Interviewer: What is the target, and where does the binder sit?

Designer: It is an S26 family signal peptidase from Mucilaginibacter, possibly just one domain. The site is an aromatic patch formed by helix, strand and loop residues, with polar groups around it. All structures and outcomes here are computed predictions, not measurements, and only experiments could confirm them.

Interviewer: The target sequence is: MNKDIWLGLLHVKTINGNNDLGHAIGAVVNVAYRALDREDFLIVAKESFESFDFDVLGFEEIERGDLSVINADNAEKRNLLKRIAEGDEFAWGTFHTYSTE

The starting nanobody, numbered sequentially rather than by an antibody scheme, is: QVKLEESGGGLVQAGGSLRLSCAASGRTSSIQIMGWFRQTPGKERELVAAIMLDFGATHYADSVKGRFTISRDNAKSTVYLQMNSLKPEDTAVYYCAAGNGLSSWDYWGPGTQVTVSS

Computed backbone of the complex, before any changes:
Amino acid sequence: MNKDIWLGLLHVKTINGNNDLGHAIGAVVNVAYRALDREDFLIVAKESFESFDFDVLGFEEIERGDLSVINADNAEKRNLLKRIAEGDEFAWGTFHTYSTE
Amino acid sequence: QVKLEESGGGLVQAGGSLRLSCAASGRTSSIQIMGWFRQTPGKERELVAAIMLDFGATHYADSVKGRFTISRDNAKSTVYLQMNSLKPEDTAVYYCAAGNGLSSWDYWGPGTQVTVSS
């Protein structure tokens, strides 16, 4: 089976202060994974973050990664695609945190 | 390339404590998590604890939860494992590891022996 690189923007919340970033209660973060399909991507990404006691609230911007067409003006997604293409199976970008609702 | 060096292992009586350290050097900007594994002869290595370097979120094996604490000092590129209430079954070689996910561990230290006597 051929695997493609998938990207998505995860929205996560911390459970009971499981982080060192002061007042952060949640974050959004871009994730990349070499997955069998969209469902495999969603399952792996969710389980990975839940194992660190995040509550995964949702996914947005789910797409197959293609360096030739995708995200010409999104440097973080392009960087994640390159990391996976160069050998990483899973990677995430910067946590964009928030500390109030 | 990332190099990992463990320290702090040794012999301790049951109920005691040890603190392991792991210093990372090299291209540390390419790693996103660090953690500790342990292995006894004839068994597979098992993940003990992990920490996300940027966010500080942690993961623990059920067998050590509440007794062991992983922490990091990013200024020193170092992670720590505080091991309290040690039991003879905690006896193992402890390995520091680094990577980009709980199933993606690219770098490993040489290991340090922890022996818990009854």

What holds them together?

Designer: Mainly the binder's CDR2, which covers target F52, F54 and F95 in the predicted complex, while CDR1 meets target W92 and R83.

Interviewer: The first candidate is F55->V, in CDR2. What happens?

Designer: The phenylalanine rests against target T14, N19, L21, F54, F95 and T97, and forms a backbone hydrogen bond with D20. Valine ranks better and becomes the running best. It keeps only the D20 bond and F95 contact, while binder Q32 gains packing against target R83. The smaller side chain may let the loop settle more comfortably.

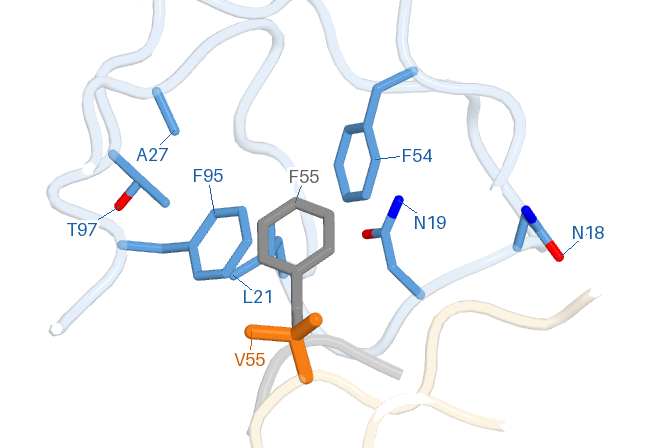
F55->V near target N19, L21, F54 and F95, with the old side chain gray, the new one orange and target residues blue. These views use one predicted model apiece and draw its polar contacts as dashes; the text follows the consensus of the predictions, so the two can differ.

Interviewer: With V55 in place, what about I51->F?

Designer: This CDR2 isoleucine only grazes target F52. The candidate ranks far worse. Phenylalanine adds no contact, and three interactions disappear elsewhere: binder Q32's packing against target R83, binder D54's hydrogen bond to W92, and framework R72's salt bridge to D20. The ring probably disturbs the loop's support.

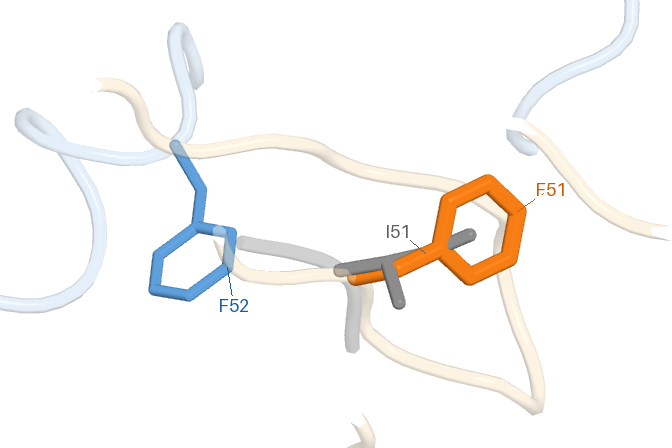
I51->F beside target F52.

Interviewer: And A57->G, in the same loop?

Designer: The alanine's methyl group lies against target F52 and F54. Removing it is computed to be unfavorable. Glycine merely brushes N18, N19 and F52, and binder T58 loses its backbone hydrogen bond to target N18. The methyl likely both fills space and steadies the loop.

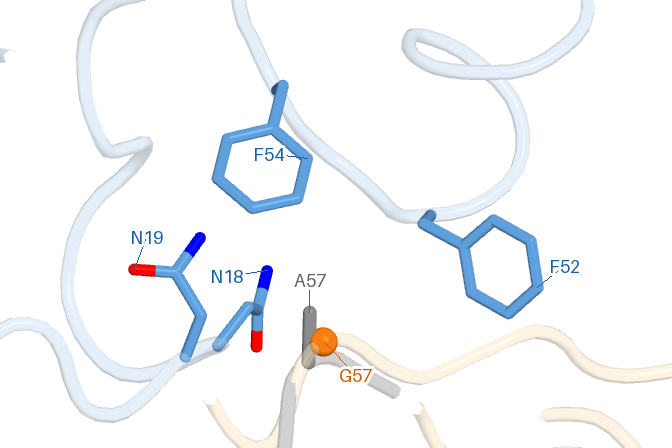
A57->G with target N18, N19, F52 and F54.

Interviewer: How does Q32->N fare in CDR1?

Designer: The glutamine packs against target R83 and W92, hydrogen-bonding to R83 and to W92's backbone. Asparagine ranks far worse. It holds W92 but loses R83, and binder D54's bond to W92 also goes. One carbon shorter, it seems unable to span both partners.

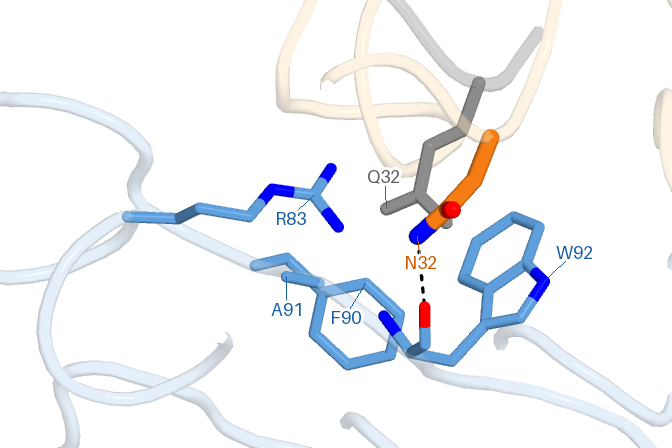
Q32->N with target R83 and W92.

Interviewer: What does N100->L do in CDR3?

Designer: In the running best, the asparagine sits against target D88. This candidate ranks worse. Leucine keeps that contact and gains a backbone hydrogen bond to R83, while binder L102 picks up target F90 and W92. Those gains don't explain the result, though a greasy group beside a carboxylate may be costly.

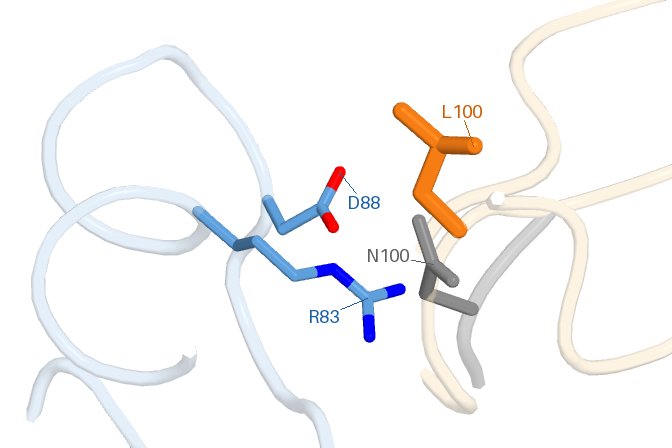
N100->L near target R83 and D88, with the old binder laid onto the new pose.

Interviewer: What about A50->R?

Designer: This CDR2 alanine touches target F52. Arginine is computed to be unfavorable, although it keeps F52 and hydrogen-bonds to the side chain and backbone of S51. Perhaps those bonds cannot repay the cost of confining a large, charged group beside the aromatic patch.

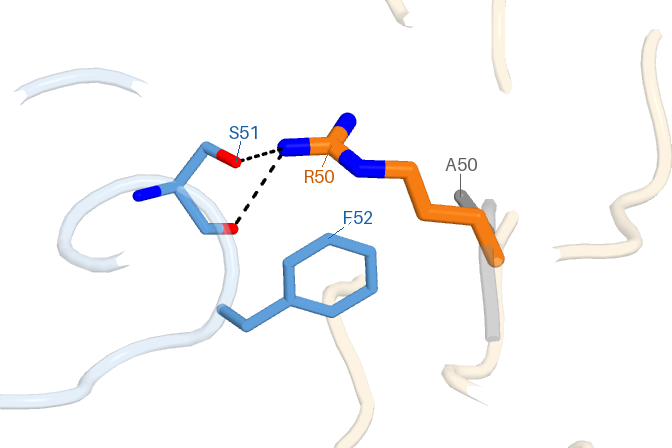
A50->R with target S51 and F52.

Interviewer: And L102->T, in CDR3?

Designer: The leucine also leans on target F52. With threonine the design ranks far worse, and no reliable binding pose emerges. A shorter, more polar side chain presumably covers that ring poorly.

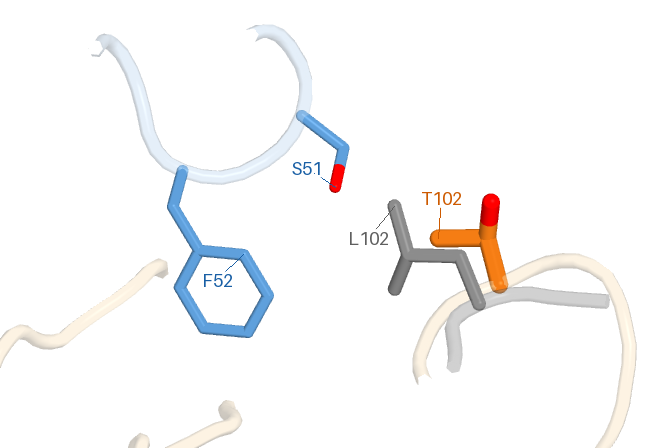
L102->T beside target S51 and F52.

Interviewer: What comes of D54->L, in CDR2?

Designer: The binder's aspartate hydrogen-bonds to target W92. The substitution is computed to be strongly unfavorable, leaving the binder's placement uncertain. Leucine's side chain cannot accept a hydrogen bond, which may matter more here than matching the hydrophobic surroundings.

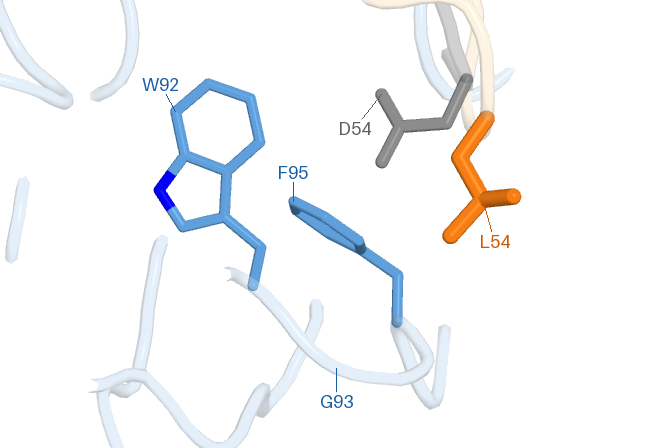
D54->L near target W92, G93 and F95.

Interviewer: How about G56->D?

Designer: This CDR2 glycine lightly touches target N18, N19 and D20. Aspartate ranks far worse. It only skims D20, and binder V55 loses its backbone bond to that residue. Binder M52 leaves target F54 and Q32 stops packing against R83, although L102 gains target S48 and F90. Repulsion from D20, or a turn that needs glycine's flexibility, could be responsible.

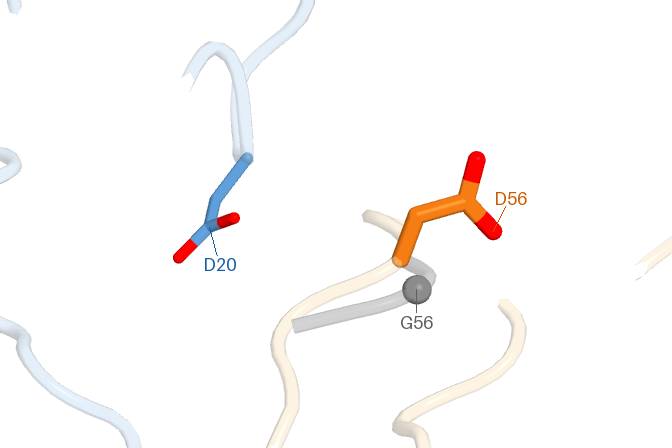
G56->D beside target D20.

Interviewer: What does D54->Y give?

Designer: Again the starting point is the aspartate's bond to target W92. Tyrosine ranks far worse, with no dependable pose. Taken with leucine, this suggests the position needs a compact hydrogen-bond acceptor, and tyrosine's hydroxyl would sit too far out.

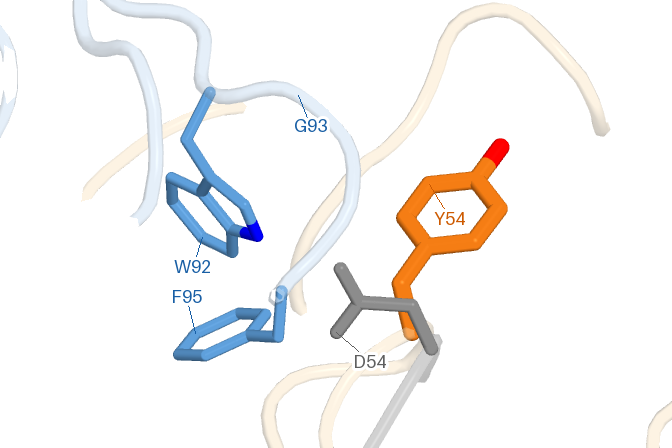
D54->Y near target W92, G93 and F95, with the variant laid onto the earlier design's pose.

Interviewer: And M52->K?

Designer: The binder's methionine, in CDR2, nestles among target F49, F52, F54, W92 and F95. Lysine is computed to be highly unfavorable, and the complex has no well-defined arrangement. It is similarly flexible, but would probably bury a charge among those rings.

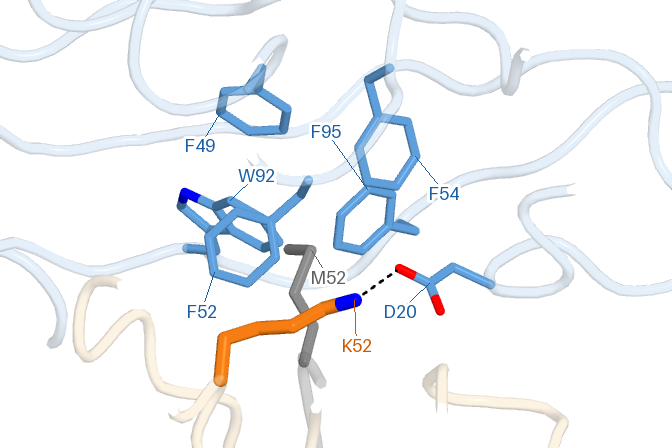
M52->K with target D20, F49, F52, F54, W92 and F95.

Interviewer: What about M52->W?

Designer: It replaces the same methionine in that aromatic pocket. This candidate also ranks far worse and yields no trustworthy pose. Tryptophan is hydrophobic but likely too bulky and rigid, so the pocket appears to select for shape as well as chemistry.

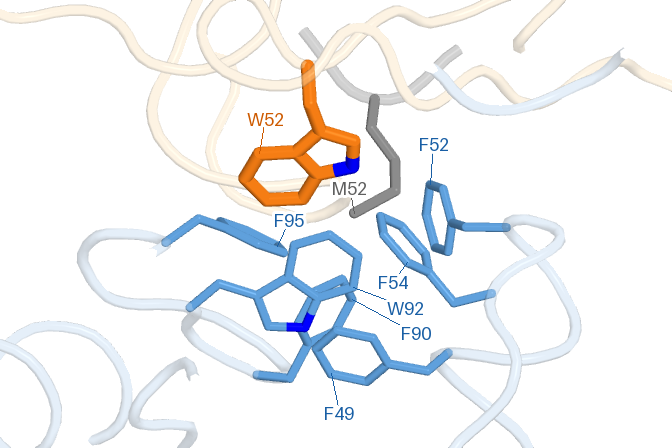
M52->W among target F49, F52, F54, W92 and F95.

Interviewer: How does S29->Q fare in CDR1?

Designer: The serine has only a glancing contact with target R83. The ranking is about the same. Glutamine finds no lasting partner on the target, so it probably faces solvent. The running best keeps serine.

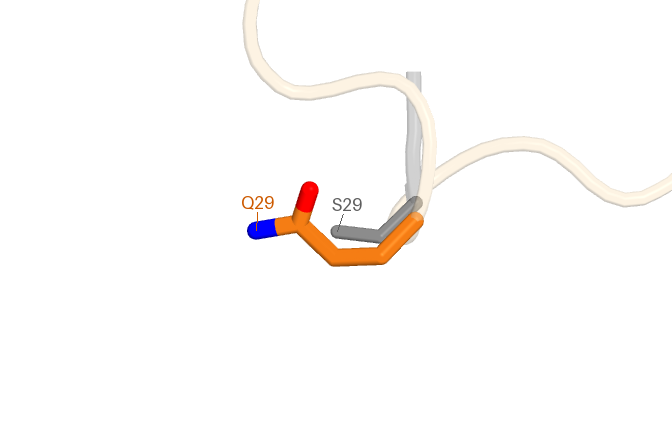
S29->Q, with no target residue close enough to be drawn.

Interviewer: And Q32->E?

Designer: This is the glutamine linking target R83 and W92. Glutamate ranks far worse, and its pose is unresolved. It might seem a natural partner for arginine, but it lacks the amide's hydrogen-bond donor, which plausibly serves W92's backbone.

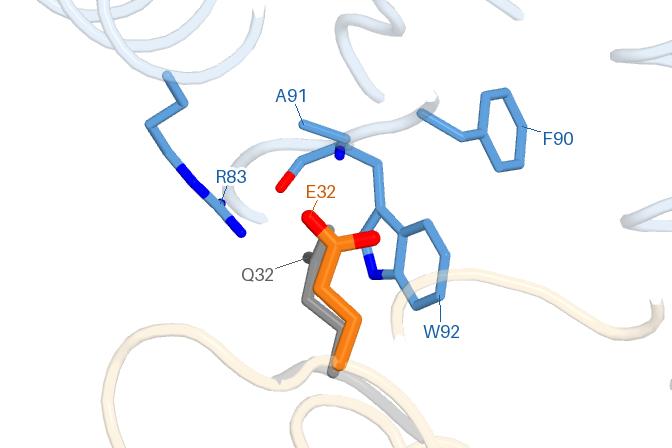
Q32->E near target R83 and W92, with the variant laid onto the earlier design's pose.

Interviewer: What happens with S30->Y?

Designer: This CDR1 serine just reaches target R83 and D88. The ranking is essentially unchanged, so serine stays. Tyrosine packs against R83 and makes a backbone hydrogen bond to it, but contacts at this edge apparently add little.

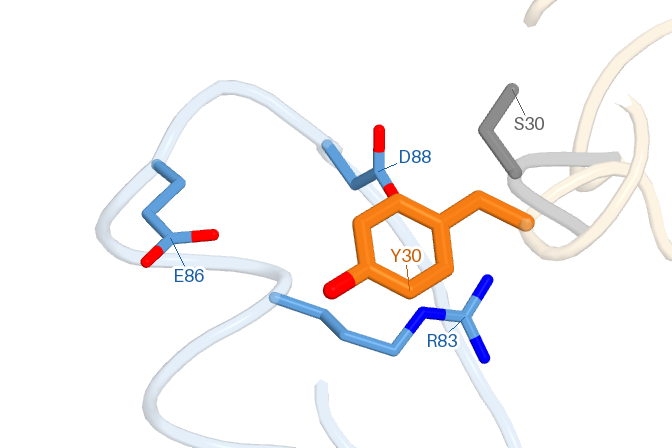
S30->Y with target R83, E86 and D88.

Interviewer: What about Q32->T?

Designer: The glutamine's partners are again target R83 and W92. Threonine is computed to be strongly unfavorable, with no convincing pose. Together, the variants here suggest that both glutamine's length and its neutral amide matter.

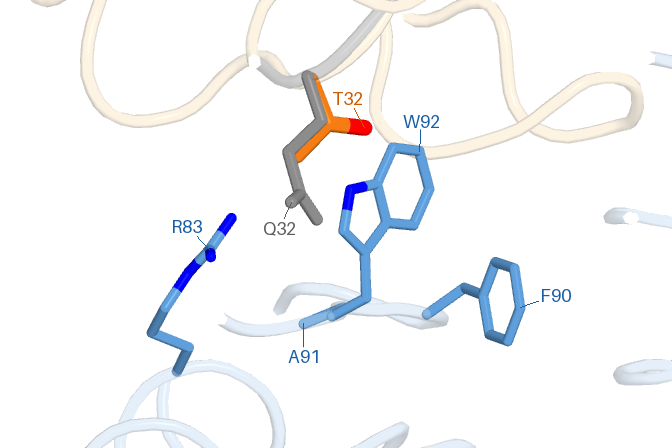
Q32->T near target R83 and W92, with the variant laid onto the earlier design's pose.

Interviewer: And S103->Y, in CDR3?

Designer: The serine makes no consistent contact with the target. Tyrosine ranks better and joins V55 in the running best. It packs against V44 on the target's helix, so a longer side chain seems to reach surface that serine leaves unused.

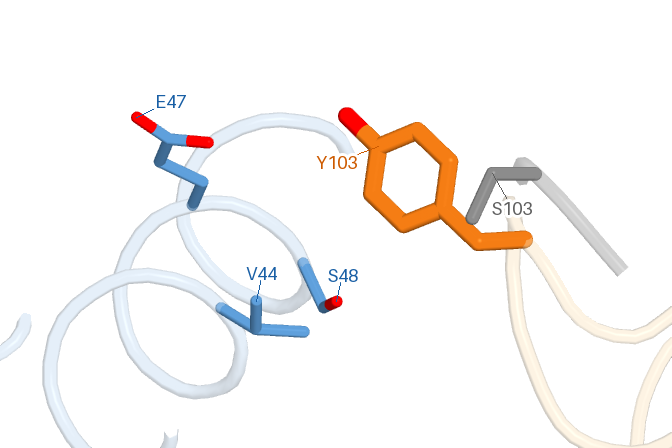
S103->Y with target V44, E47 and S48.

Interviewer: From there, what does Y103->K do?

Designer: It replaces the ring resting on target V44. The candidate ranks about level, and tyrosine is retained. Lysine gives up V44 and only brushes E47. Weak attraction to that acid may compensate, so the benefit here need not depend on a ring.

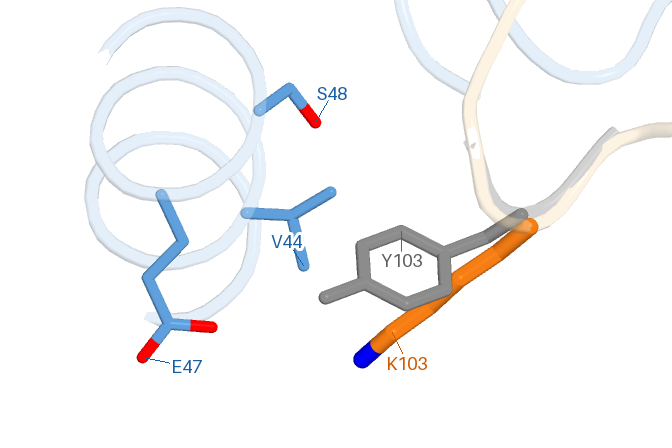
Y103->K with target V44, E47 and S48.

Interviewer: Which design is best overall?

Designer: It is F55->V + S103->Y, which ranks far better than the start and has a confidently predicted interface.

Its sequence is: QVKLEESGGGLVQAGGSLRLSCAASGRTSSIQIMGWFRQTPGKERELVAAIMLDVGATHYADSVKGRFTISRDNAKSTVYLQMNSLKPEDTAVYYCAAGNGLYSWDYWGPGTQVTVSS

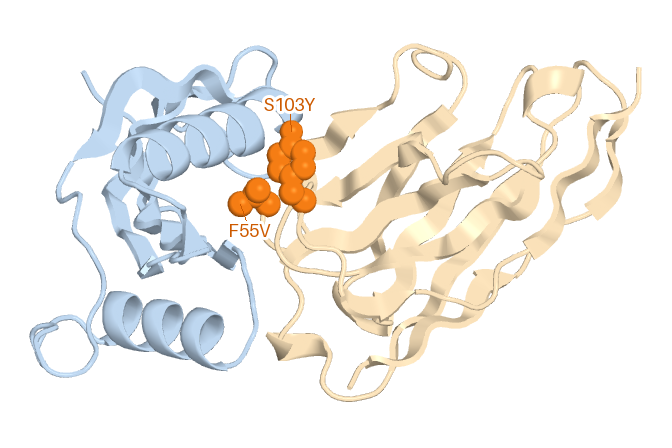
The final complex, with the target pale blue, the binder pale orange and the side chains that differ from the start as orange spheres.

Interviewer: So what does this target want from a binder?

Designer: The predictions favor a flexible, uncharged methionine at binder position 52 in the aromatic pocket, with small alanines at 50 and 57 and leucine at 102 covering target F52. They favor glutamine at 32 and aspartate at 54 for hydrogen bonds to target W92, and polar asparagine at 100 beside D88. Around the target's N18 to D20 loop, the modelled interface uses binder V55, T58 and R72, with glycine preferred at 56. A long side chain at 103, tyrosine or lysine, is expected to help along the helix.

They argue against extra bulk at binder positions 50, 51, 52 and 54, charge in the pocket, an acid at 32 or 56, and shortening 32, 57 or 102. Added contacts alone don't raise predicted affinity, especially when they disturb the fit of the core.